User: Which surface does this minibinder cover on the ribosomal protein S18 acetylase RimI from Actinomycetes?

Target: MEIRPRTPADLDACVEALAAVQVADRYPVDWPDDPARWLTPDGVTGAWIAVEDASVLGHVAVTHDGEITRLYVAPSARGCGLATRLLDTVASAVRGPLRLQVSSEGTAAIACYERAGWRRTGSTRATWHNAAGEPALLHHYVSPSPVVSRTPQGSEC

Starting binder: HHHHHDQDEQEQRRRRRRRRDANFSAADDLERTLRAIRRMIRILLRLLRRLLRRLANGRGDRRRLSRQIRRIRRFLRRYLRRLRRAQREQRHQ

The two are predicted to dock like this:
Amino acid sequence: MEIRPRTPADLDACVEALAAVQVADRYPVDWPDDPARWLTPDGVTGAWIAVEDASVLGHVAVTHDGEITRLYVAPSARGCGLATRLLDTVASAVRGPLRLQVSSEGTAAIACYERAGWRRTGSTRATWHNAAGEPALLHHYVSPSPVVSRTPQGSEC
Amino acid sequence: HHHHHDQDEQEQRRRRRRRRDANFSAADDLERTLRAIRRMIRILLRLLRRLLRRLANGRGDRRRLSRQIRRIRRFLRRYLRRLRRAQREQRHQ
Repeated sequence: MEIRPRTPADLDACVEALAAVQVADRYPVDWPDDPARWLTPDGVTGAWIAVEDASVLGHVAVTHDGEITRLYVAPSARGCGLATRLLDTVASAVRGPLRLQVSSEGTAAIACYERAGWRRTGSTRATWHNAAGEPALLHHYVSPSPVVSRTPQGSEC
Repeated sequence: HHHHHDQDEQEQRRRRRRRRDANFSAADDLERTLRAIRRMIRILLRLLRRLLRRLANGRGDRRRLSRQIRRIRRFLRRYLRRLRRAQREQRHQ
């Protein structure tokens, strides 16, 4: 498995992985009319993928102001710490603090981020609704200090 | 797990794509649309076959797999309707 920058030729495989994530997790909540374009929203300055045997197993993008977006891991690749490895790749490539938002229902991902040193900075209610029909509660995180000794491990993310 | 908060952006993108393009061939735009629709159908069929194989092999949670299969079939029906509409429009070109 390799983590590398995304290219335009990768977009079909990224969309296939996103479809598997959508049917498993309902992310995105509404399937976009143009999924390949959805994976490159305005403000994105970099994107990376985890690839194995020509399949995309994970995806991450970052905006010019350090916000992580479009972070997902294929259901088949979960339990291997792949989300953390993708975030570490972004942190190595982009200066300054990174930020992410995660649903309060993503308890395994939250535990993984906090173990990796990410710090919660606040919470907001989304405009979209969770499976219970309530406005989704999103926790906000900032990346750990660059002087922290941290090793990517096979933790679930 | 990795739920994202950009649903309002998705709606804004839909509105922007409805703007008219006055300067180029409608036939070229329609052909690009047809290719995108066919590509999505292939992707969804591949995913559906994988899920059906898991269900047949008794792998994973049957109720969860059934929900996922129903969702992918709904997406397929939507894209098949879009394909038929676009093919009718192409015949008028």

Model: The site is a target helix running from Asp12 to Asp25, plus the following loop with Arg26, Trp31 and Asp33, though the starting binder cannot be placed reliably. All structures and binding changes here come from a model that predicts and scores interfaces, not from measurement.

User: Each round mutates the parent, the best design so far. What do R13Q, R14E and R53A do?

Model: With the parent unplaced, these arginines have no assignable partners. The variant is level by the score and still unplaced, so the parent stays.

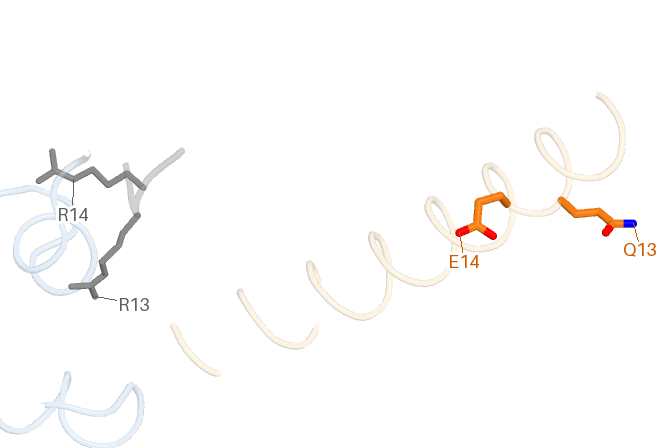
R13Q and R14E, with old side chains gray and new ones orange; target residues, elsewhere blue, are too distant to draw. Each close-up shows one of several predicted models, with close polar atoms joined by dashes; the discussion ignores those that don't recur across predictions.

User: What about F75L?

Model: Phe75, in binder helix 3, has no assignable contacts either. The variant is far superior by the score and becomes the parent. The binder now docks convincingly, with Leu75 against target Trp31. The smaller hydrophobic side chain probably fits better beside that ring.

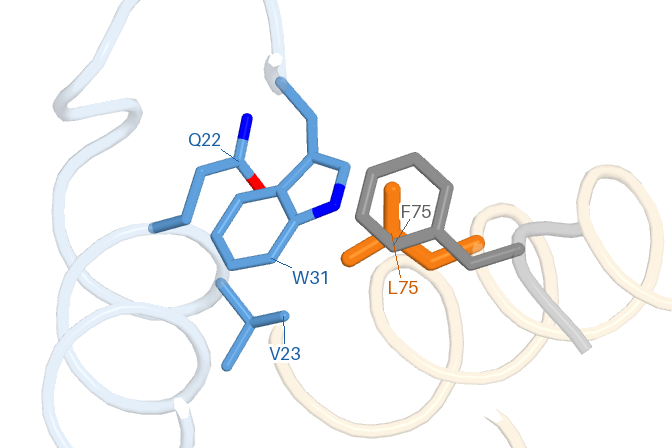
F75L, with target Gln22, Val23 and Trp31.

User: And H4Q, H5Q and R71N?

Model: His4, in the opening loop, touches target Trp128, while His5 has no lasting partner. Arg71, in helix 3, lies against target Val23 and Arg26 and hydrogen-bonds to the valine's backbone. A weaker binder is expected, so the parent stays. Both glutamines are unengaged and Asn71 only grazes Val23, losses that may explain the decline.

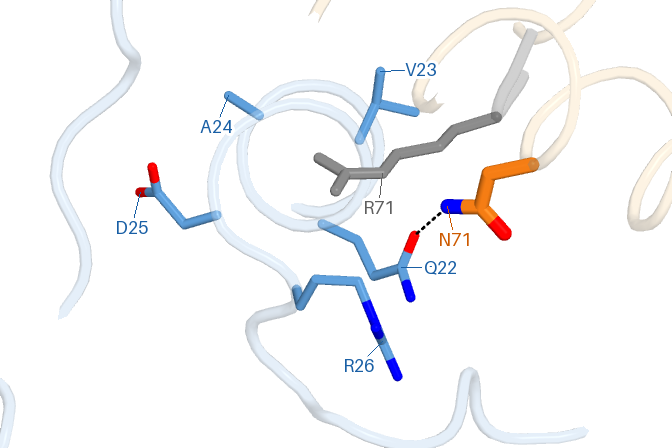
R71N, with target Gln22 through Arg26.

User: How do L44Q and L75P fare?

Model: Leu44, in helix 2, brushes target Ala19, and Leu75 rests on target Trp31. The pair is far inferior by the score and is dropped. Gln44 grazes both target residues and Pro75 still meets Trp31, but binder Arg50 loses its salt bridge to target Glu16, and binder Arg78 its packing against Trp31. Proline may distort the helix, or polar glutamine may suit this hydrophobic patch poorly.

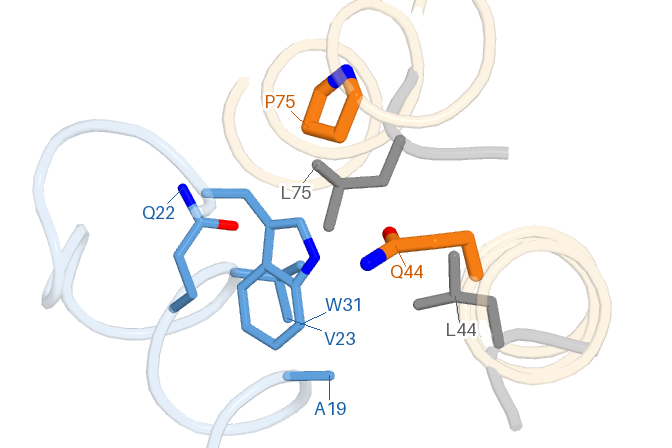
L75P and L44Q, with target Ala19, Val23 and Trp31.

User: What about H3Q and Q7V?

Model: Loop residue His3 skims target Tyr27, and Gln7 in helix 1 is unengaged. Predicted binding is about unchanged, so the parent stays. Gln3 brushes target Arg78 and Val7 meets target Gln101, apparently to little net effect.

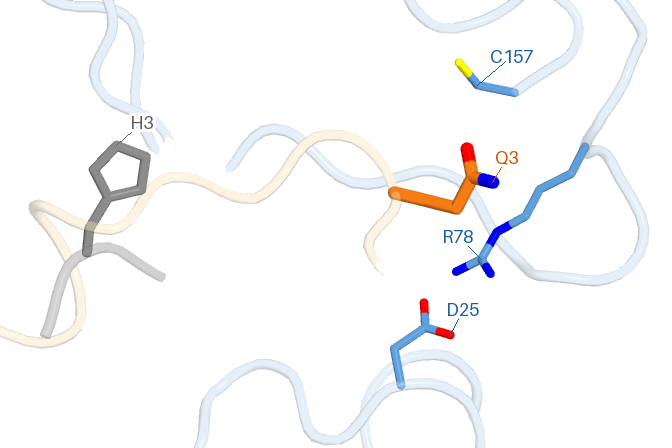
H3Q, with target Asp25, Arg78 and Cys157.

User: And R15M, R71L and L75R?

Model: Arg15 in helix 1 is free, while Arg71 holds target Val23 and Arg26, and Leu75 meets target Trp31. A far weaker binder is expected, and it is discarded. No reliable placement remains. Charge at hydrophobic position 75 is a plausible cause, as is losing the polar side chain at 71.

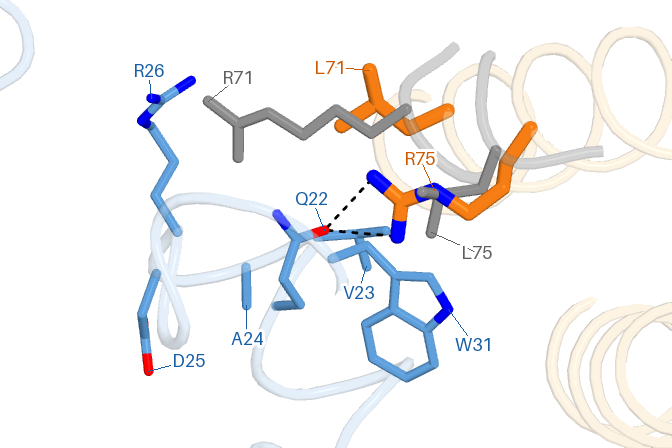
R71L and L75R, with target Val23, Arg26 and Trp31.

User: What do H4Q and R20F do?

Model: His4 touches target Trp128, and Arg20 in helix 1 has no stable partner. The variant roughly ties the parent, which stays. Neither new residue engages the target, suggesting that the Trp128 contact is dispensable.

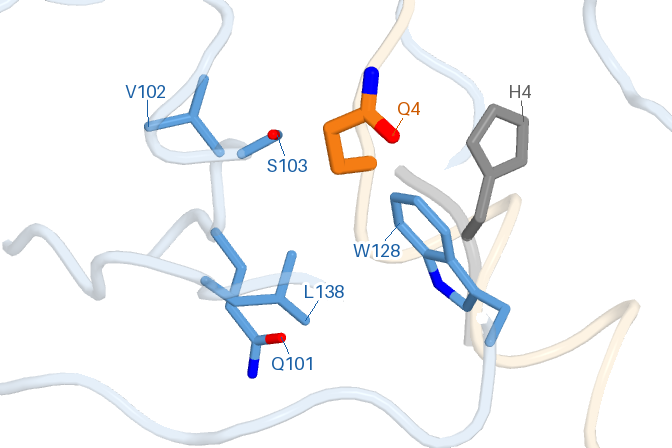
H4Q, with target Gln101, Ser103 and Trp128.

User: And R15H alone?

Model: Arg15 makes no lasting contact. The score hardly moves, and the parent stays. His15 is equally unengaged, and a new contact between binder His1 and target Asp25 seems to add little.

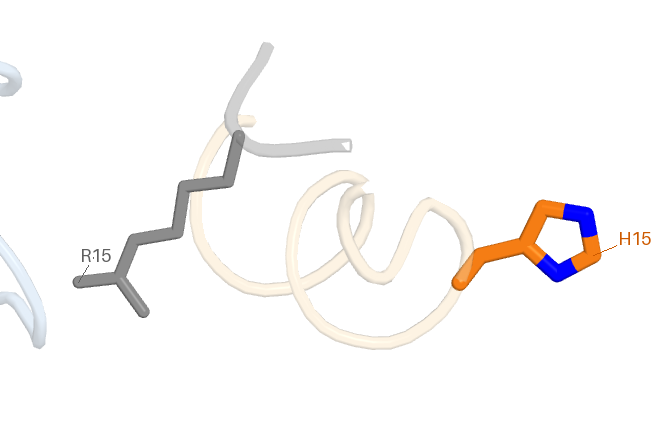
R15H, with no target residue near enough to draw.

User: How about D6T, R18K and Q68V?

Model: Asp6 and Arg18 in helix 1 are free, whereas Gln68 in helix 3 lies against target Val23 and Ala24. The variant is far inferior by the score and is dropped. It no longer docks reliably. Losing Gln68 is the likeliest cause, though this round does not isolate it.

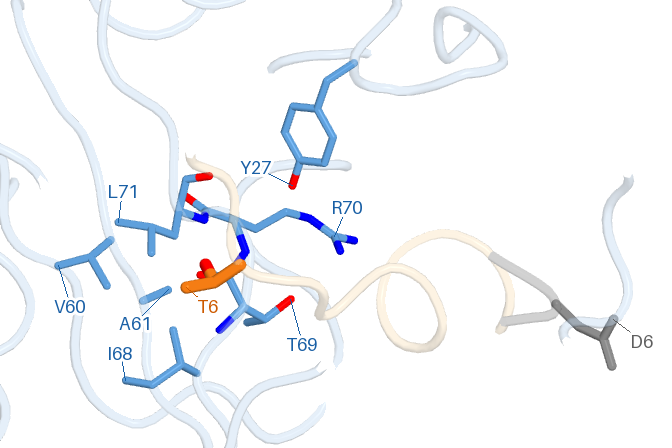
D6T, with target residues including Tyr27, Thr69 and Arg70.

User: What about R18A, L44V and R46F?

Model: Arg18 is free, Leu44 brushes target Ala19, and Arg46 in helix 2 forms a salt bridge with target Glu16. This is expected to be a weaker binder, so the parent stays. None of the replacements holds a contact, and binder Arg50 also loses Glu16. Lost charge pairing and a shorter reach at position 44 could both contribute.

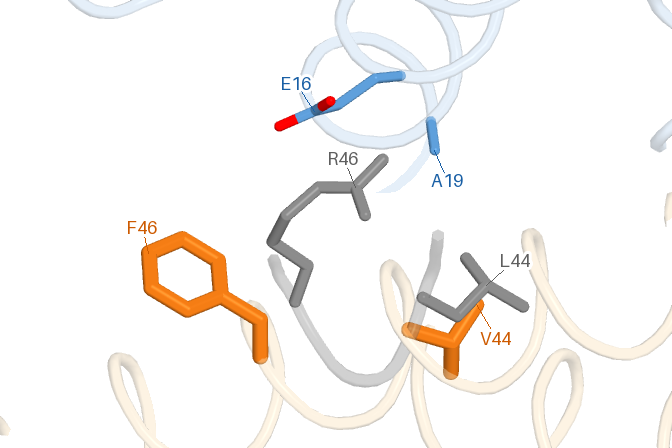
R46F and L44V, with target Glu16 and Ala19.

User: And E11Q?

Model: Glu11, in helix 1, has no regular partner. The variant is level by the score, and the parent stays. Gln11 has none either, which probably explains the tie.

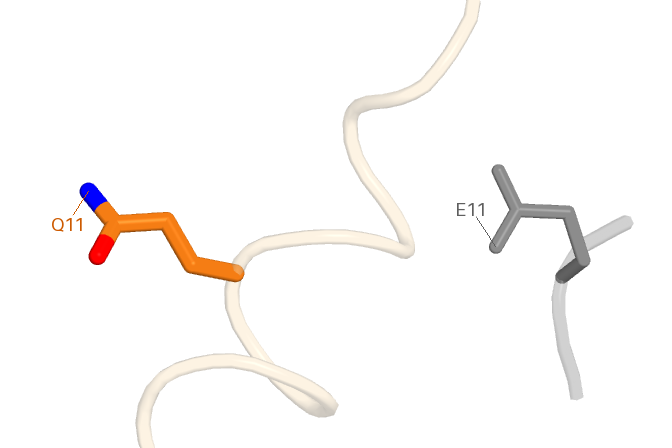
E11Q, with no target residue close enough to show.

User: How do H2N and R71N fare?

Model: Loop residue His2 touches target Trp128, and Arg71 meets target Val23 and Arg26. The pair is inferior by the score and is dropped. Asn2 is unengaged, while Asn71 keeps the hydrogen bond and packing with Val23 but loses Arg26. Either lost contact might matter.

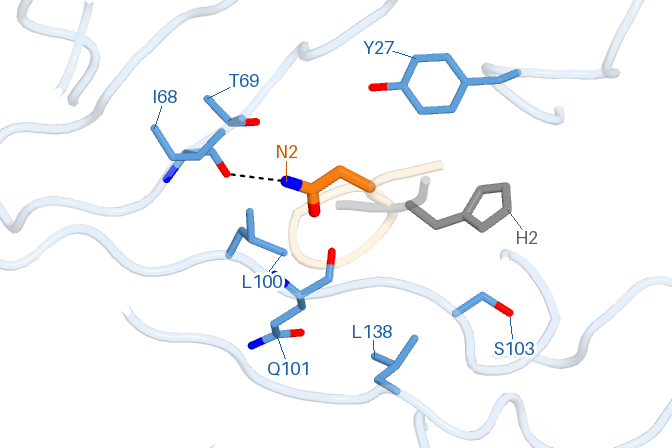
H2N, with target residues including Tyr27, Gln101 and Leu138.

User: What about H5I, Q68K and R78K?

Model: His5 is free, and Gln68 touches target Val23 and Ala24. Binder Arg78, in helix 3, lies on target Trp31, hydrogen-bonds to its backbone and forms a salt bridge with target Asp33. A much weaker binder is expected, so the parent stays. Ile5 grazes the target and Lys68 keeps its packing, but Lys78 holds nothing. Lysine's charge probably cannot substitute for arginine's broad, hydrogen-bonding guanidinium group, though the other mutations may contribute.

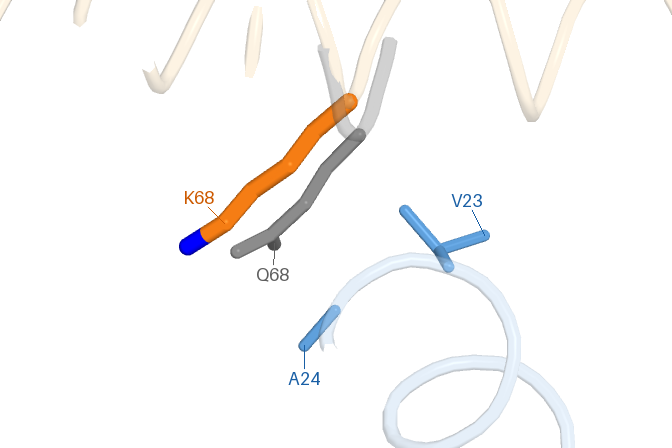
Q68K, with target Val23 and Ala24.

User: And E11Q with R82Q?

Model: Glu11 is free, and Arg82 in helix 3 hydrogen-bonds to the backbone of target Asp33. The variant is superior by the score and becomes the parent. Gln11 stays unengaged, Gln82 only skims Asp33, and binder Ile43 gains contact with target Val15. Since E11Q alone changes little, R82Q is the likely contributor, perhaps by letting the binder resettle.

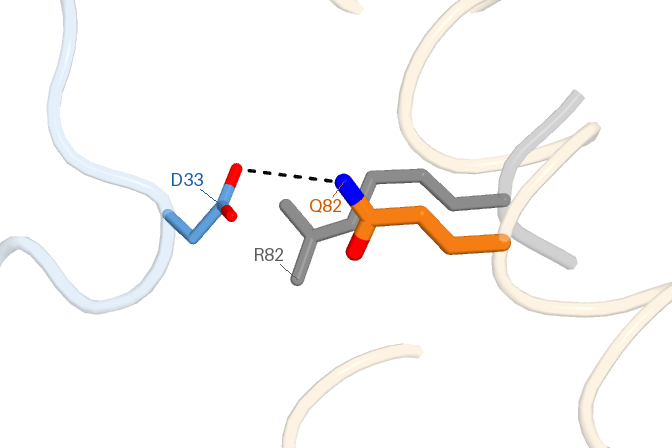
R82Q, with target Asp33.

User: What do R15H, L44F and R71N do?

Model: Arg15 is free, Leu44 brushes target Ala19, and Arg71 holds target Val23 while lying against the like-charged target Arg26. This is expected to be a stronger binder and becomes the parent. It docks differently: Phe44 spans target Ala19, Val23 and Trp31, while Asn71 hydrogen-bonds to target Gln22 and touches Arg26. His15 stays free. With R15H neutral alone and R71N present in two inferior variants, the aromatic ring filling the hydrophobic patch is a plausible explanation, but no variant isolates it.

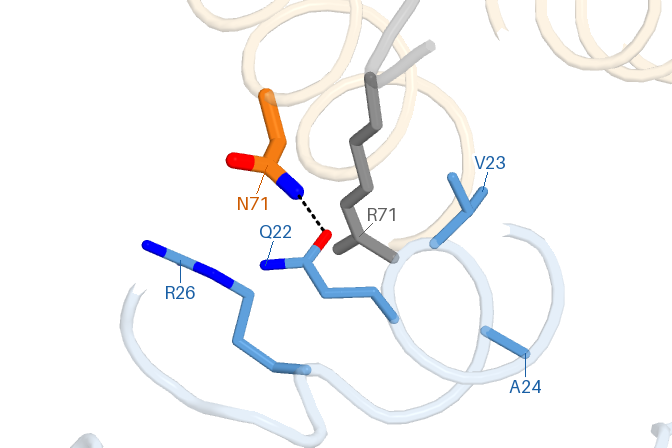
R71N, with target Gln22, Val23, Ala24 and Arg26.

User: How about R74K?

Model: Arg74, in helix 3, sits near the positive charge of target Arg26. Expected binding is much the same, and the parent stays. Lys74 has no persistent contact, so any repulsion relieved is probably minor.

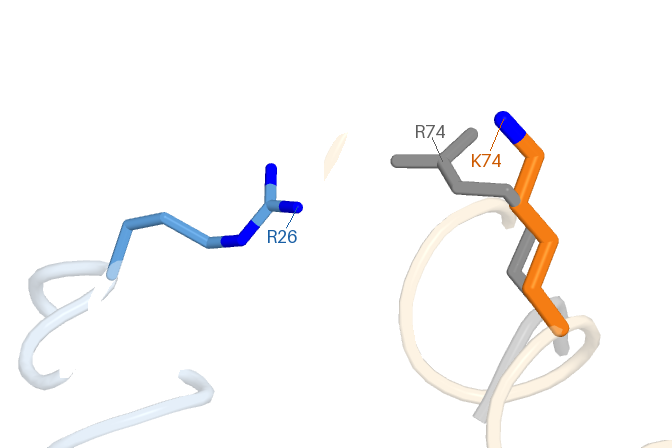
R74K, with target Arg26.

User: And I72F?

Model: Ile72, in helix 3, rests against target Val23. The variant is far inferior by the score and is dropped. It cannot be placed reliably, perhaps because the ring is too bulky for this spot.

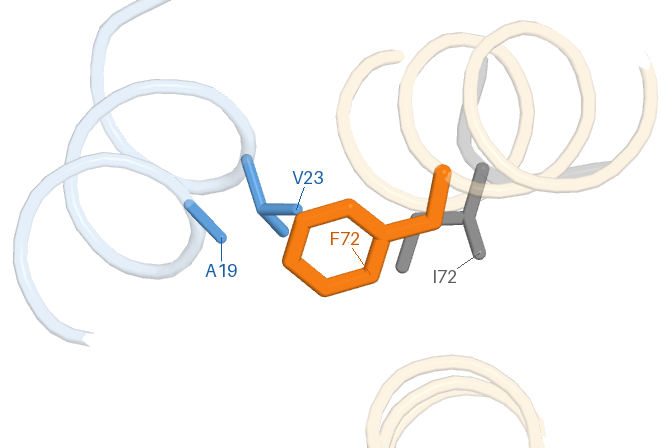
I72F, with target Ala19 and Val23.

User: Which design is best overall, and what does this target want?

Model: The best carries E11Q, R15H, L44F, R71N, F75L and R82Q. It is far superior to the start by the score, with a confidently predicted interface.

Best design: HHHHHDQDEQQQRRHRRRRRDANFSAADDLERTLRAIRRMIRIFLRLLRRLLRRLANGRGDRRRLSRQIRNIRRLLRRYLRQLRRAQREQRHQ

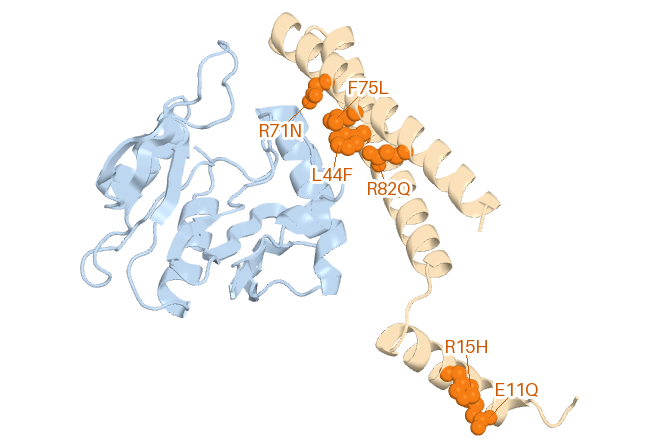
The whole complex, with the target pale blue, the binder pale orange and mutated side chains as orange spheres.

The predictions favor a hydrophobic center on binder helices 2 and 3. Met40, Phe44, Leu47, Ile72, Leu75 and Tyr79 together cover target Val15, Ala19, Ala20, Val23 and Trp31. Size appears to matter: phenylalanine fits at 44, but isoleucine is preferred at 72 and leucine at 75.

Around that center, they favor binder Arg39 and Arg46 pairing with target Glu16, and binder Arg78 joining target Trp31 and Asp33. Polar binder residues Arg64, Gln68 and Asn71 hydrogen-bond to the end of the target helix, from Gln22 to Ala24. Mutations confined to the opening loop and helix 1 change little.

The predictions argue against phenylalanine at 72 or 75. Less certainly, because these mutations come in combinations, they also disfavor proline or charge at 75, a small or polar residue at 44, and replacing binder Arg46, Gln68 or Arg78.